Q: Which surface of the target does this binder cover? The target is an acyl-CoA thioester hydrolase from Alphaproteobacteria, possibly a single domain of it, and the design is a 64-residue minibinder.

Target sequence: MVDETKVVRLEDFVGQAYDKLRYGDTDRQGHVNNAVFATFMETGRVELIYNPEDPLLEDGFSFVLAKLDIDYIAEVLWPGTVEIGTRVTRVGRSSVTMSQAVFQAGRLCASAETVVVHFDQATRKSQAFSDQQRAKLEGWMRAE

Starting binder: GIDYDKISGSDLTDASARAALREVSKRVPPPNVRVRIEAVPARDANGEPIWEWAPEVEQLPPEQ

This is the structural model for those sequences.
């Protein structure tokens, strides 16, 4: 997922988001359940790729999640927040591959590779990105 | 791997991925675990094509 020889930091990601931790998502030891990391990853993706003032997707289209490959590195502890980094690593014909990471207080807690697919809700099939959509997605491949 | 240009009929969501993670996490406790939730082709109870989660778990070695 991430290069083991490089210190991974939130500022290395073009997309930066956060979530407030919920007590109901913890186990008896105060550790956030592994399943909740899917929600953190979703927060990171949607805050990067959905901008209501400059929408990437046209009406009638959506993203379908097709892969969530997570390395769980350290427990996340309630109370507090997590920070989520997201960047695009590949723009396919109809799919986007992203690298994501979850931090708590500067500590890397999880890293992930995620894939979402551009999906036409009427045909219920994947749909190629337009040139303009592709250019926006490619702009998120760098942390600048 | 999966040909994402051929996904059709899918209703996979982050919520369903979260549920799949919950189930697979019962088998291998964190940390140092890799969990892959990837959509694979399948059929529903009526025989119609769908995509479903195929979760896999791998215990990672101690930190390298």
């Amino acid at each position: 997922m991430v290069d083991e020889t490089k210190v991974v930091r939130l500022e290395d990601f073009v997309g930066q988001a956060y979530d407030k931790l919920r007590y109901g998502d913890t186990d008896r030891q105060g550790h956030v359940n592994n399943a909740v990391f899917a929600t953190f990853m979703e927060t990171g993706r949607v805050e990067l790729i959905y901008n209501p003032e400059d929408p990437l997707l046209e009406d009638g289209f959506s993203f379908v999640l097709a892969k969530l490959d997570i390395d769980y590195i350290a427990e996340v502890l309630w109370p507090g927040t997590v920070e989520i980094g997201t960047r695009v690593t590949r723009v396919g014909r109809s799919s986007v591959t992203m690298s994501q990471a979850v931090f708590q207080a500067g500590r890397l807690c999880a890293s992930a590779e995620t894939v979402v697919v551009h999906f036409d809700q009427a045909t219920r099939k994947s749909q190629a990105f337009s040139d303009q959509q592709r250019a926006k997605l490619e702009g998120w491949m760098r942390a600048e | 791997g999966i040909d994402y240009d051929k996904i059709s009929g899918s209703d996979l969501t982050d919520a369903s991925a979260r549920a799949a993670l919950r189930e697979v996490s019962k088998r291998v406790p964190p940390p140092n675990v890799r969990v892959r939730i990837e959509a694979v082709p399948a059929r529903d109870a009526n025989g119609e094509p769908i995509w479903e989660w195929a979760p896999e778990v791998e215990q990672l070695p101690p930190e390298q």

A: It covers an exposed strand edge and the surfaces on either side. The binder's first strand pairs with target residues A66 to Y72, its helix lies against the target helix running from N34 to R45, and its N-terminal loop reaches the target's R93 to S95 and R124 to S126. All structures and binding outcomes here are computed predictions, with no measurement behind them. Each mutant is compared with the parent, meaning the best design so far, and every swap is in the binder.

Q: What is the effect of V35I on binding?

A: Positive, by prediction, so it becomes the parent. Either residue at this strand position makes a backbone hydrogen bond with target I70 and rests against Y72. The partners are unchanged, though isoleucine may fill the space better while keeping the beta branching that suits a strand.

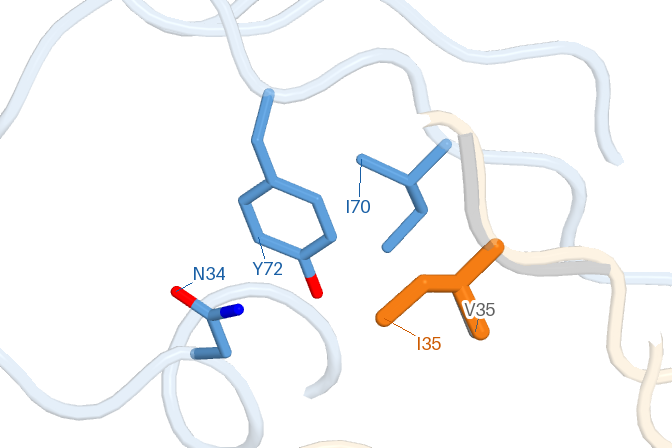
V35I, with the old side chain gray, the new one orange, and target N34, I70 and Y72 blue. These views use one predicted model apiece and draw its polar contacts as dashes; some don't hold up in repeat predictions, and the text doesn't count them.

Q: Would A39G+L60F bind less well than the parent?

A: Yes, less well in the prediction. Glycine keeps the strand's backbone bond to target A66 but has no methyl group to rest on it, a plausible cost. Loop residue 60 touches target D71 either way, and its share of the loss is unknown.

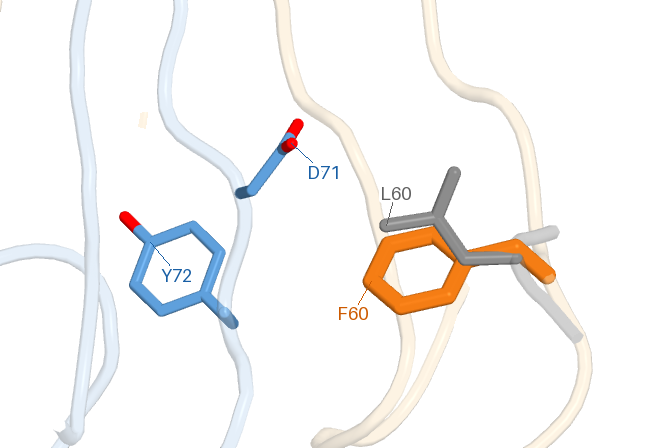
L60F beside target D71 and Y72.

Q: Is D5W+E38Y a gain, a loss or neutral?

A: A predicted loss. The binder's D5 touches target R93 and hydrogen-bonds to S94 and S126, whereas tryptophan finds no lasting partner, and neighboring loop contacts go too. Strand residue 38 still meets target K67, so the loop is the likelier cause.

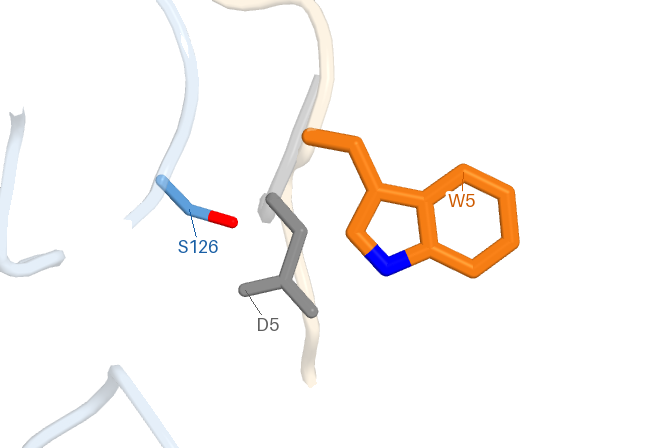
D5W near target S126, with the parent laid onto the mutant's pose.

Q: Would D11T+I37E outcompete the parent?

A: No, it is expected to lose by a wide margin, and it has no reliable placement on the target. In the parent, loop residue D11 forms a salt bridge with target R124, and I37 pairs its backbone with target L68. Removing the first charge or putting a new one beside a leucine could each hurt.

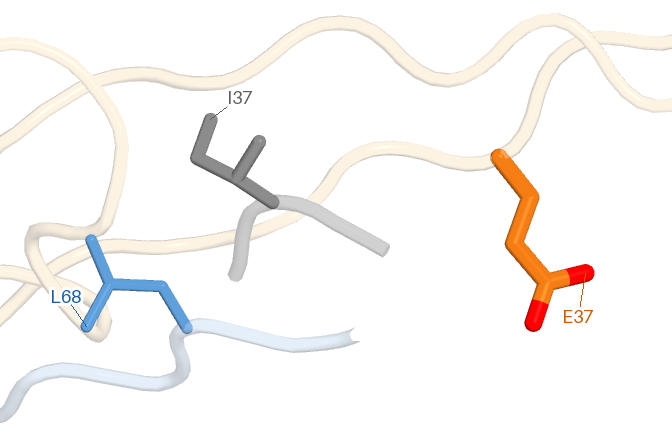
I37E beside target L68, with the mutant laid onto the parent's pose.

Q: What does I7S+S8Q do to binding?

A: The modelled effect is negative. Serine at 7 keeps the loop's backbone bond to target S126, but glutamine at 8 only grazes target R124 and K125, where the old serine sits against K125. That looser fit may matter, as may the missing bulk of isoleucine.

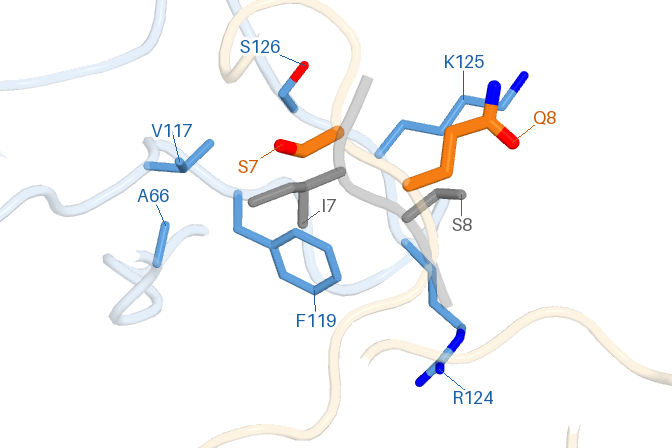
I7S+S8Q among target V117, F119, R124, K125 and S126.

Q: Would I37L+Q64I bind less well than the parent?

A: No, it is predicted to bind better, and both swaps are carried forward. Leucine keeps the backbone bond to target L68, while the binder's last residue has no stable contact before or after. Binder R34 and E38 actually lose their packing against target D69 and K67, so the contacts do not explain the gain.

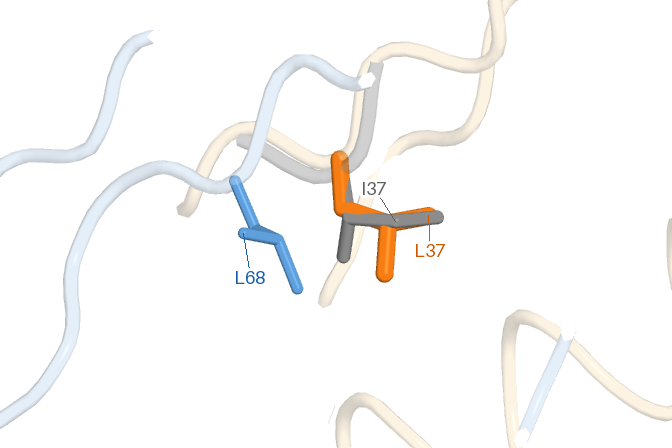
I37L next to target L68.

Q: How would you label Y4H+S8P: gain, loss or neutral?

A: Loss, as computed. The binder's Y4 spreads over target A66, S95, V115 and V117, while the smaller histidine reaches only K67 and V115. Proline at 8 leaves target K125, and binder I7 loses its backbone bond to target S126. Poorer cover of a largely nonpolar patch and a constrained loop are both possible causes.

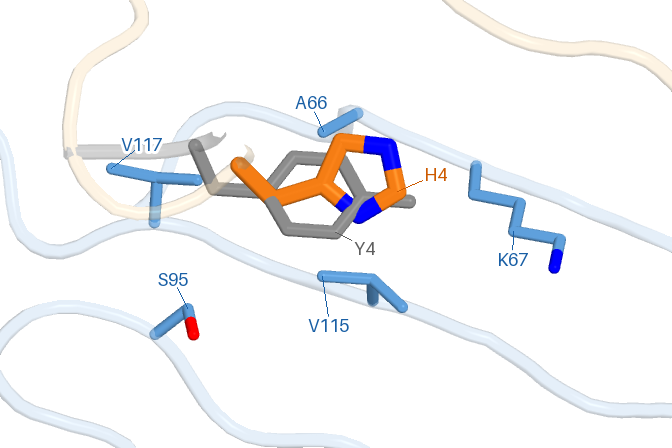
Y4H with target A66, K67, S95, V115 and V117.

Q: Would I35L+W53T beat the parent to the target?

A: No, the prediction puts it far behind, with no trustworthy bound arrangement. The parent's I35 lies against target Y72, and W53, on the second strand, covers target L65 and A66. Threonine probably cannot replace that broad ring, and leucine changes the branching at 35, but the two effects cannot be separated.

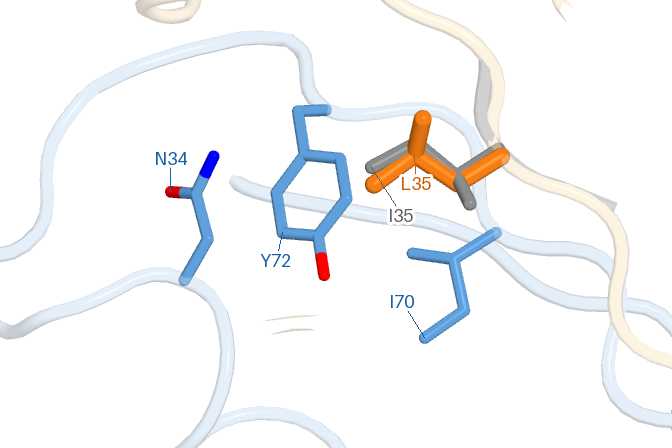
I35L near target N34, I70 and Y72.

Q: And the effect of D5L+L21I?

A: Strongly negative in the prediction. Leucine at 5 gives up aspartate's hydrogen bonds to target S94, and binder Y4 comes away from target A66, S95 and V115, although binder I2 and D3 pick up contacts. On the helix, residue 21 shifts from target A35 and A38 to N34 and A35. As with D5W, losing a small polar anchor may unsettle the loop.

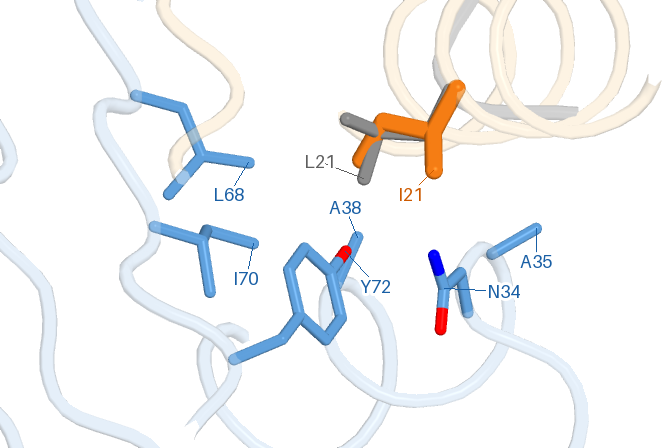
L21I with target N34, A35, A38, L68, I70 and Y72.

Q: Would A17K+E63N be a weaker binder than the parent?

A: Yes, far weaker by prediction. The binder helix's A17 just brushes target A38, L65 and L68. Lysine gains a salt bridge to target E42 but comes close to the positive R45, and the bridges from binder D11 and D14 to target R124 and R45 disappear. Tail residue 63 loses only a faint touch on target I73, which makes lysine the main suspect.

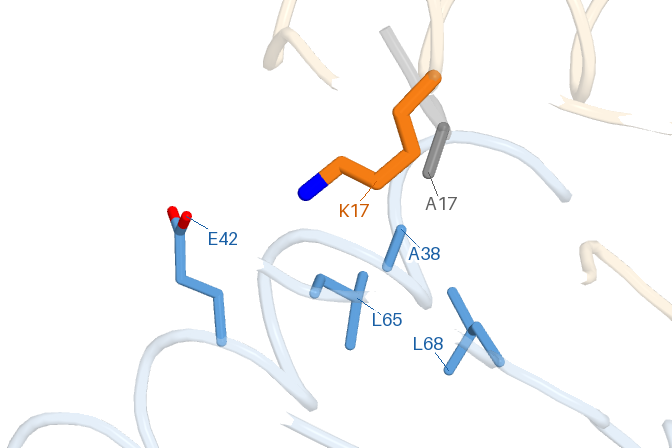
A17K among target A38, E42, L65 and L68.

Q: Gain, loss or neutral for R18F+L37F?

A: A large computed loss. Phenylalanine at helix position 18 still lies on target A35 and V36, but lacks arginine's salt bridge to D25 and hydrogen bond to T39. At 37, the mutant adds packing against target L68 and a backbone hydrogen bond to D69. The lost polar bonds may outweigh these additions, or the ring at 37 may itself fit poorly.

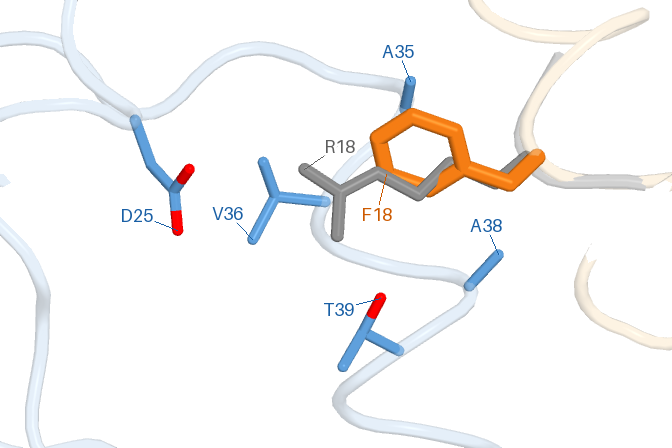
R18F facing target D25, A35, V36 and T39.

Q: Would A17K alone outcompete the parent?

A: No, it is predicted to lose badly, so this swap needs no help from E63N to do harm. Here lysine presses on target A38 and L65, again near R45, while binder D14 and R18 lose their salt bridges to target R45 and D25. A long, positive side chain seems to disturb the charge pairs around it.

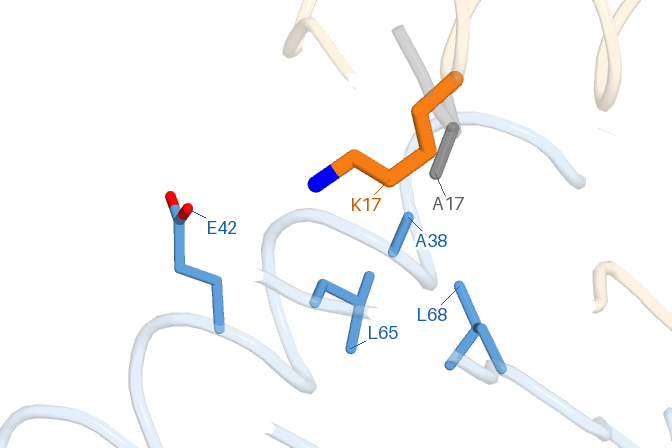
A17K on its own, with target A38, E42, L65 and L68.

Q: What is the effect of V33P?

A: Sharply negative as modelled, with no dependable pose. The binder's V33 rests on target Y72 and pairs with its backbone. Proline has no amide hydrogen and restricts backbone shape, so it probably disrupts this end of the strand pairing.

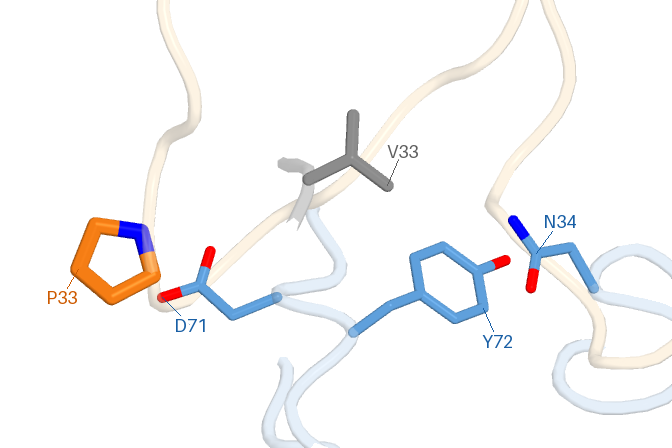
V33P laid onto the parent's pose, near target N34, D71 and Y72.

Q: Would I7R+L21F bind less well than the parent?

A: Yes, that is the prediction. Phenylalanine at 21 keeps target A35 and A38 and also reaches L68 and I70. Arginine at 7, however, loses both the packing against target V117 and the backbone bond to S126, and binder Y4 and D5 shed contacts. The loop may lose more than the helix gains, though neither swap is seen alone.

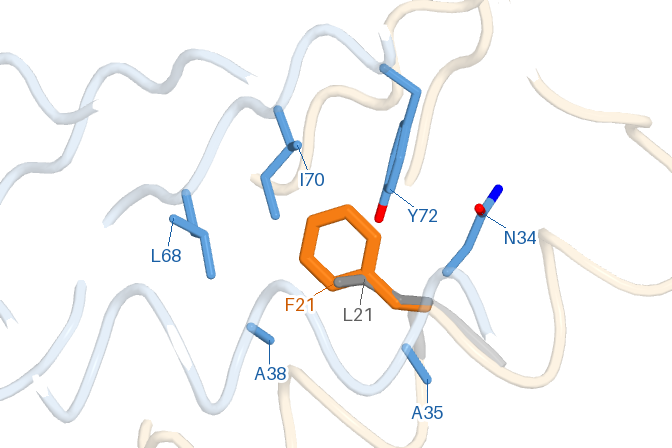
L21F amid target A35, A38, L68 and I70.

Q: Which label fits N32W+I35K?

A: Loss, and a large one in the prediction, which leaves the binder's position uncertain. The parent's N32 and I35 pair through their backbones with target Y72 and I70. Lysine puts a charge where isoleucine meets the Y72 ring, a plausible penalty, although the bulky tryptophan could contribute.

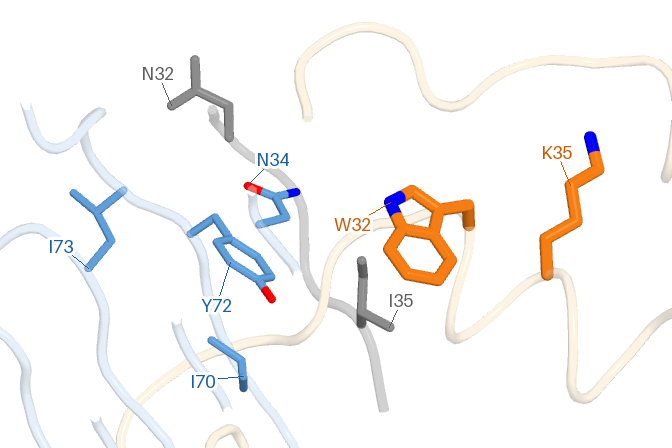
N32W+I35K laid onto the parent's pose, with target N34, I70, Y72 and I73.

Q: Would S25Y+R36N win against the parent?

A: No, it is expected to fall far short, and no convincing complex emerges. In the parent, helix residue S25 hydrogen-bonds to target N34, and strand residue R36 forms a salt bridge with target D69. Tyrosine may be too large for serine's place, and asparagine removes the charge.

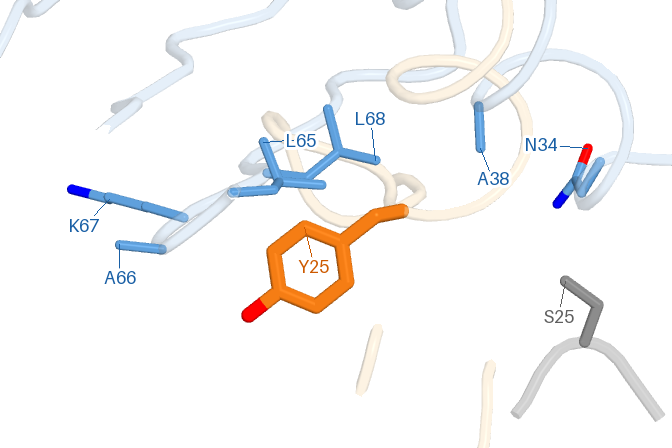
S25Y laid onto the parent's pose, with target N34, A38 and L65 to L68.

Q: What effect does D14I+R36N have?

A: A negative one, as computed. Isoleucine at helix position 14 touches target A38 and E42 but forfeits aspartate's bridge to R45. Asparagine at 36 stays against target D69 without the charge pair, and binder D11 and R18 lose their bridges as well. Weaker charge pairing is a likely cause. Since R36N is compatible with a bound pose here, S25Y probably contributes to the previous result.

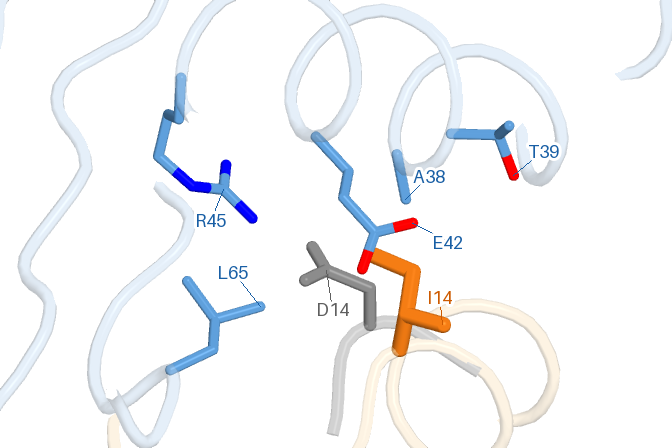
D14I beside target A38, E42 and R45.

Q: Would D14K bind less well than the parent?

A: Yes, much less well by prediction. The binder's D14 sits near a like charge, target E42, while bridging to R45. Lysine bridges to E42 instead, but binder R18 loses its bridge to target D25, and G9 loses a hydrogen bond to target R124. Aspartate appears to suit the wider network despite its awkward neighbor.

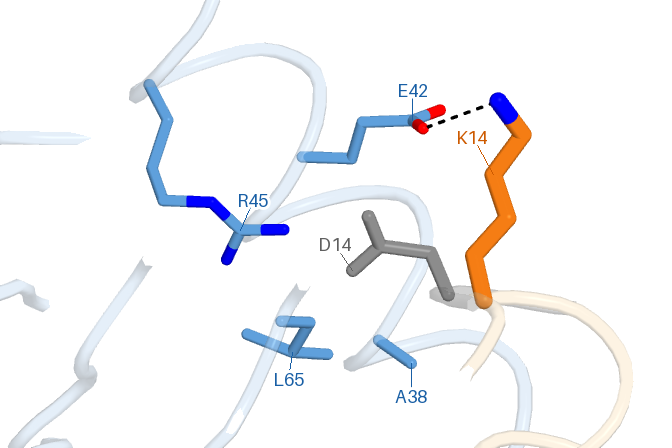
D14K with target A38, E42, R45 and L65.

Q: Is P31A+E63R a gain, a loss or neutral?

A: A predicted gain, making it the new parent. The binder's loop proline rests on target A74, whereas alanine only skims Y72 to A74. Arginine at 63 settles against target I73, which glutamate hardly reaches. Binder P30 adds a backbone hydrogen bond to target N34, and binder R34 now touches target M1 and D69. A more flexible loop, a longer tail side chain or both could be responsible.

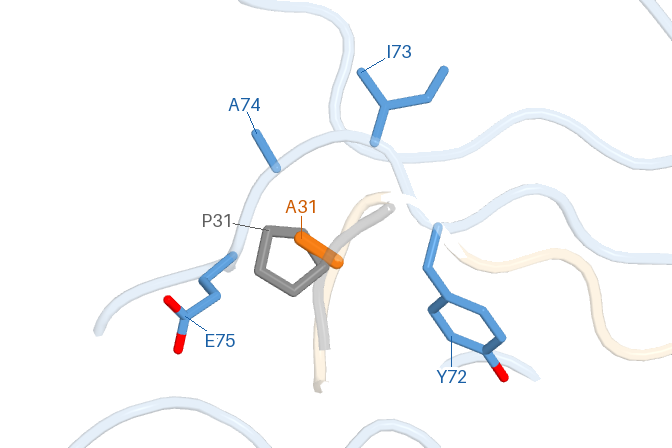
P31A alongside target Y72, I73, A74 and E75.

Q: Which design ranks highest overall?

A: The one carrying V35I+I37L+Q64I+P31A+E63R. It is predicted to bind far better than the start, and its interface is modelled with confidence.

Final binder: GIDYDKISGSDLTDASARAALREVSKRVPPANVRIRLEAVPARDANGEPIWEWAPEVEQLPPRI

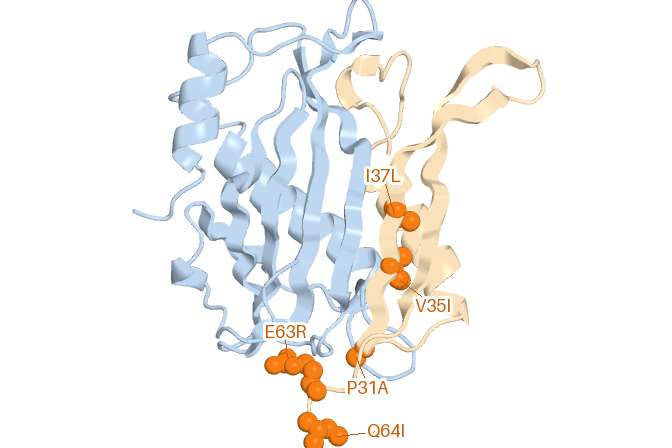
The final complex, with the target pale blue, the binder pale orange and the side chains that differ from the start as orange spheres.

Q: What does this target want from a binder?

A: The predictions favor an unbroken strand, binder positions 32 to 39, paired with target A66 to Y72. The favored strand has nonpolar V33, I35, L37 and A39, with R34 and R36 meeting target D71 and D69, and W53 alongside covering target L65 and A66. Isoleucine over valine at 35 is the only gain traced to a single swap. L37 with I64, and A31 with R63, are supported only as pairs.

On the binder's helix, they favor an acidic residue at 14 for target R45, a small one at 17, arginine at 18 for target D25 and T39, leucine at 21 and a small polar residue at 25. In the N-terminal loop, they favor aromatic Y4 and aliphatic I7 over the target's V115 and V117 patch, D5 for target S94, and D11 for target R124.

The clearest things to avoid are proline at binder position 33 and lysine at 14 or 17, each a large predicted loss alone. Paired swaps also argue, less firmly, against charges at 35 or 37, nonpolar replacements for D5, and smaller side chains at 4, 39 or 53. A new salt bridge or extra packing tends not to pay in these predictions when existing polar bonds are lost along the way.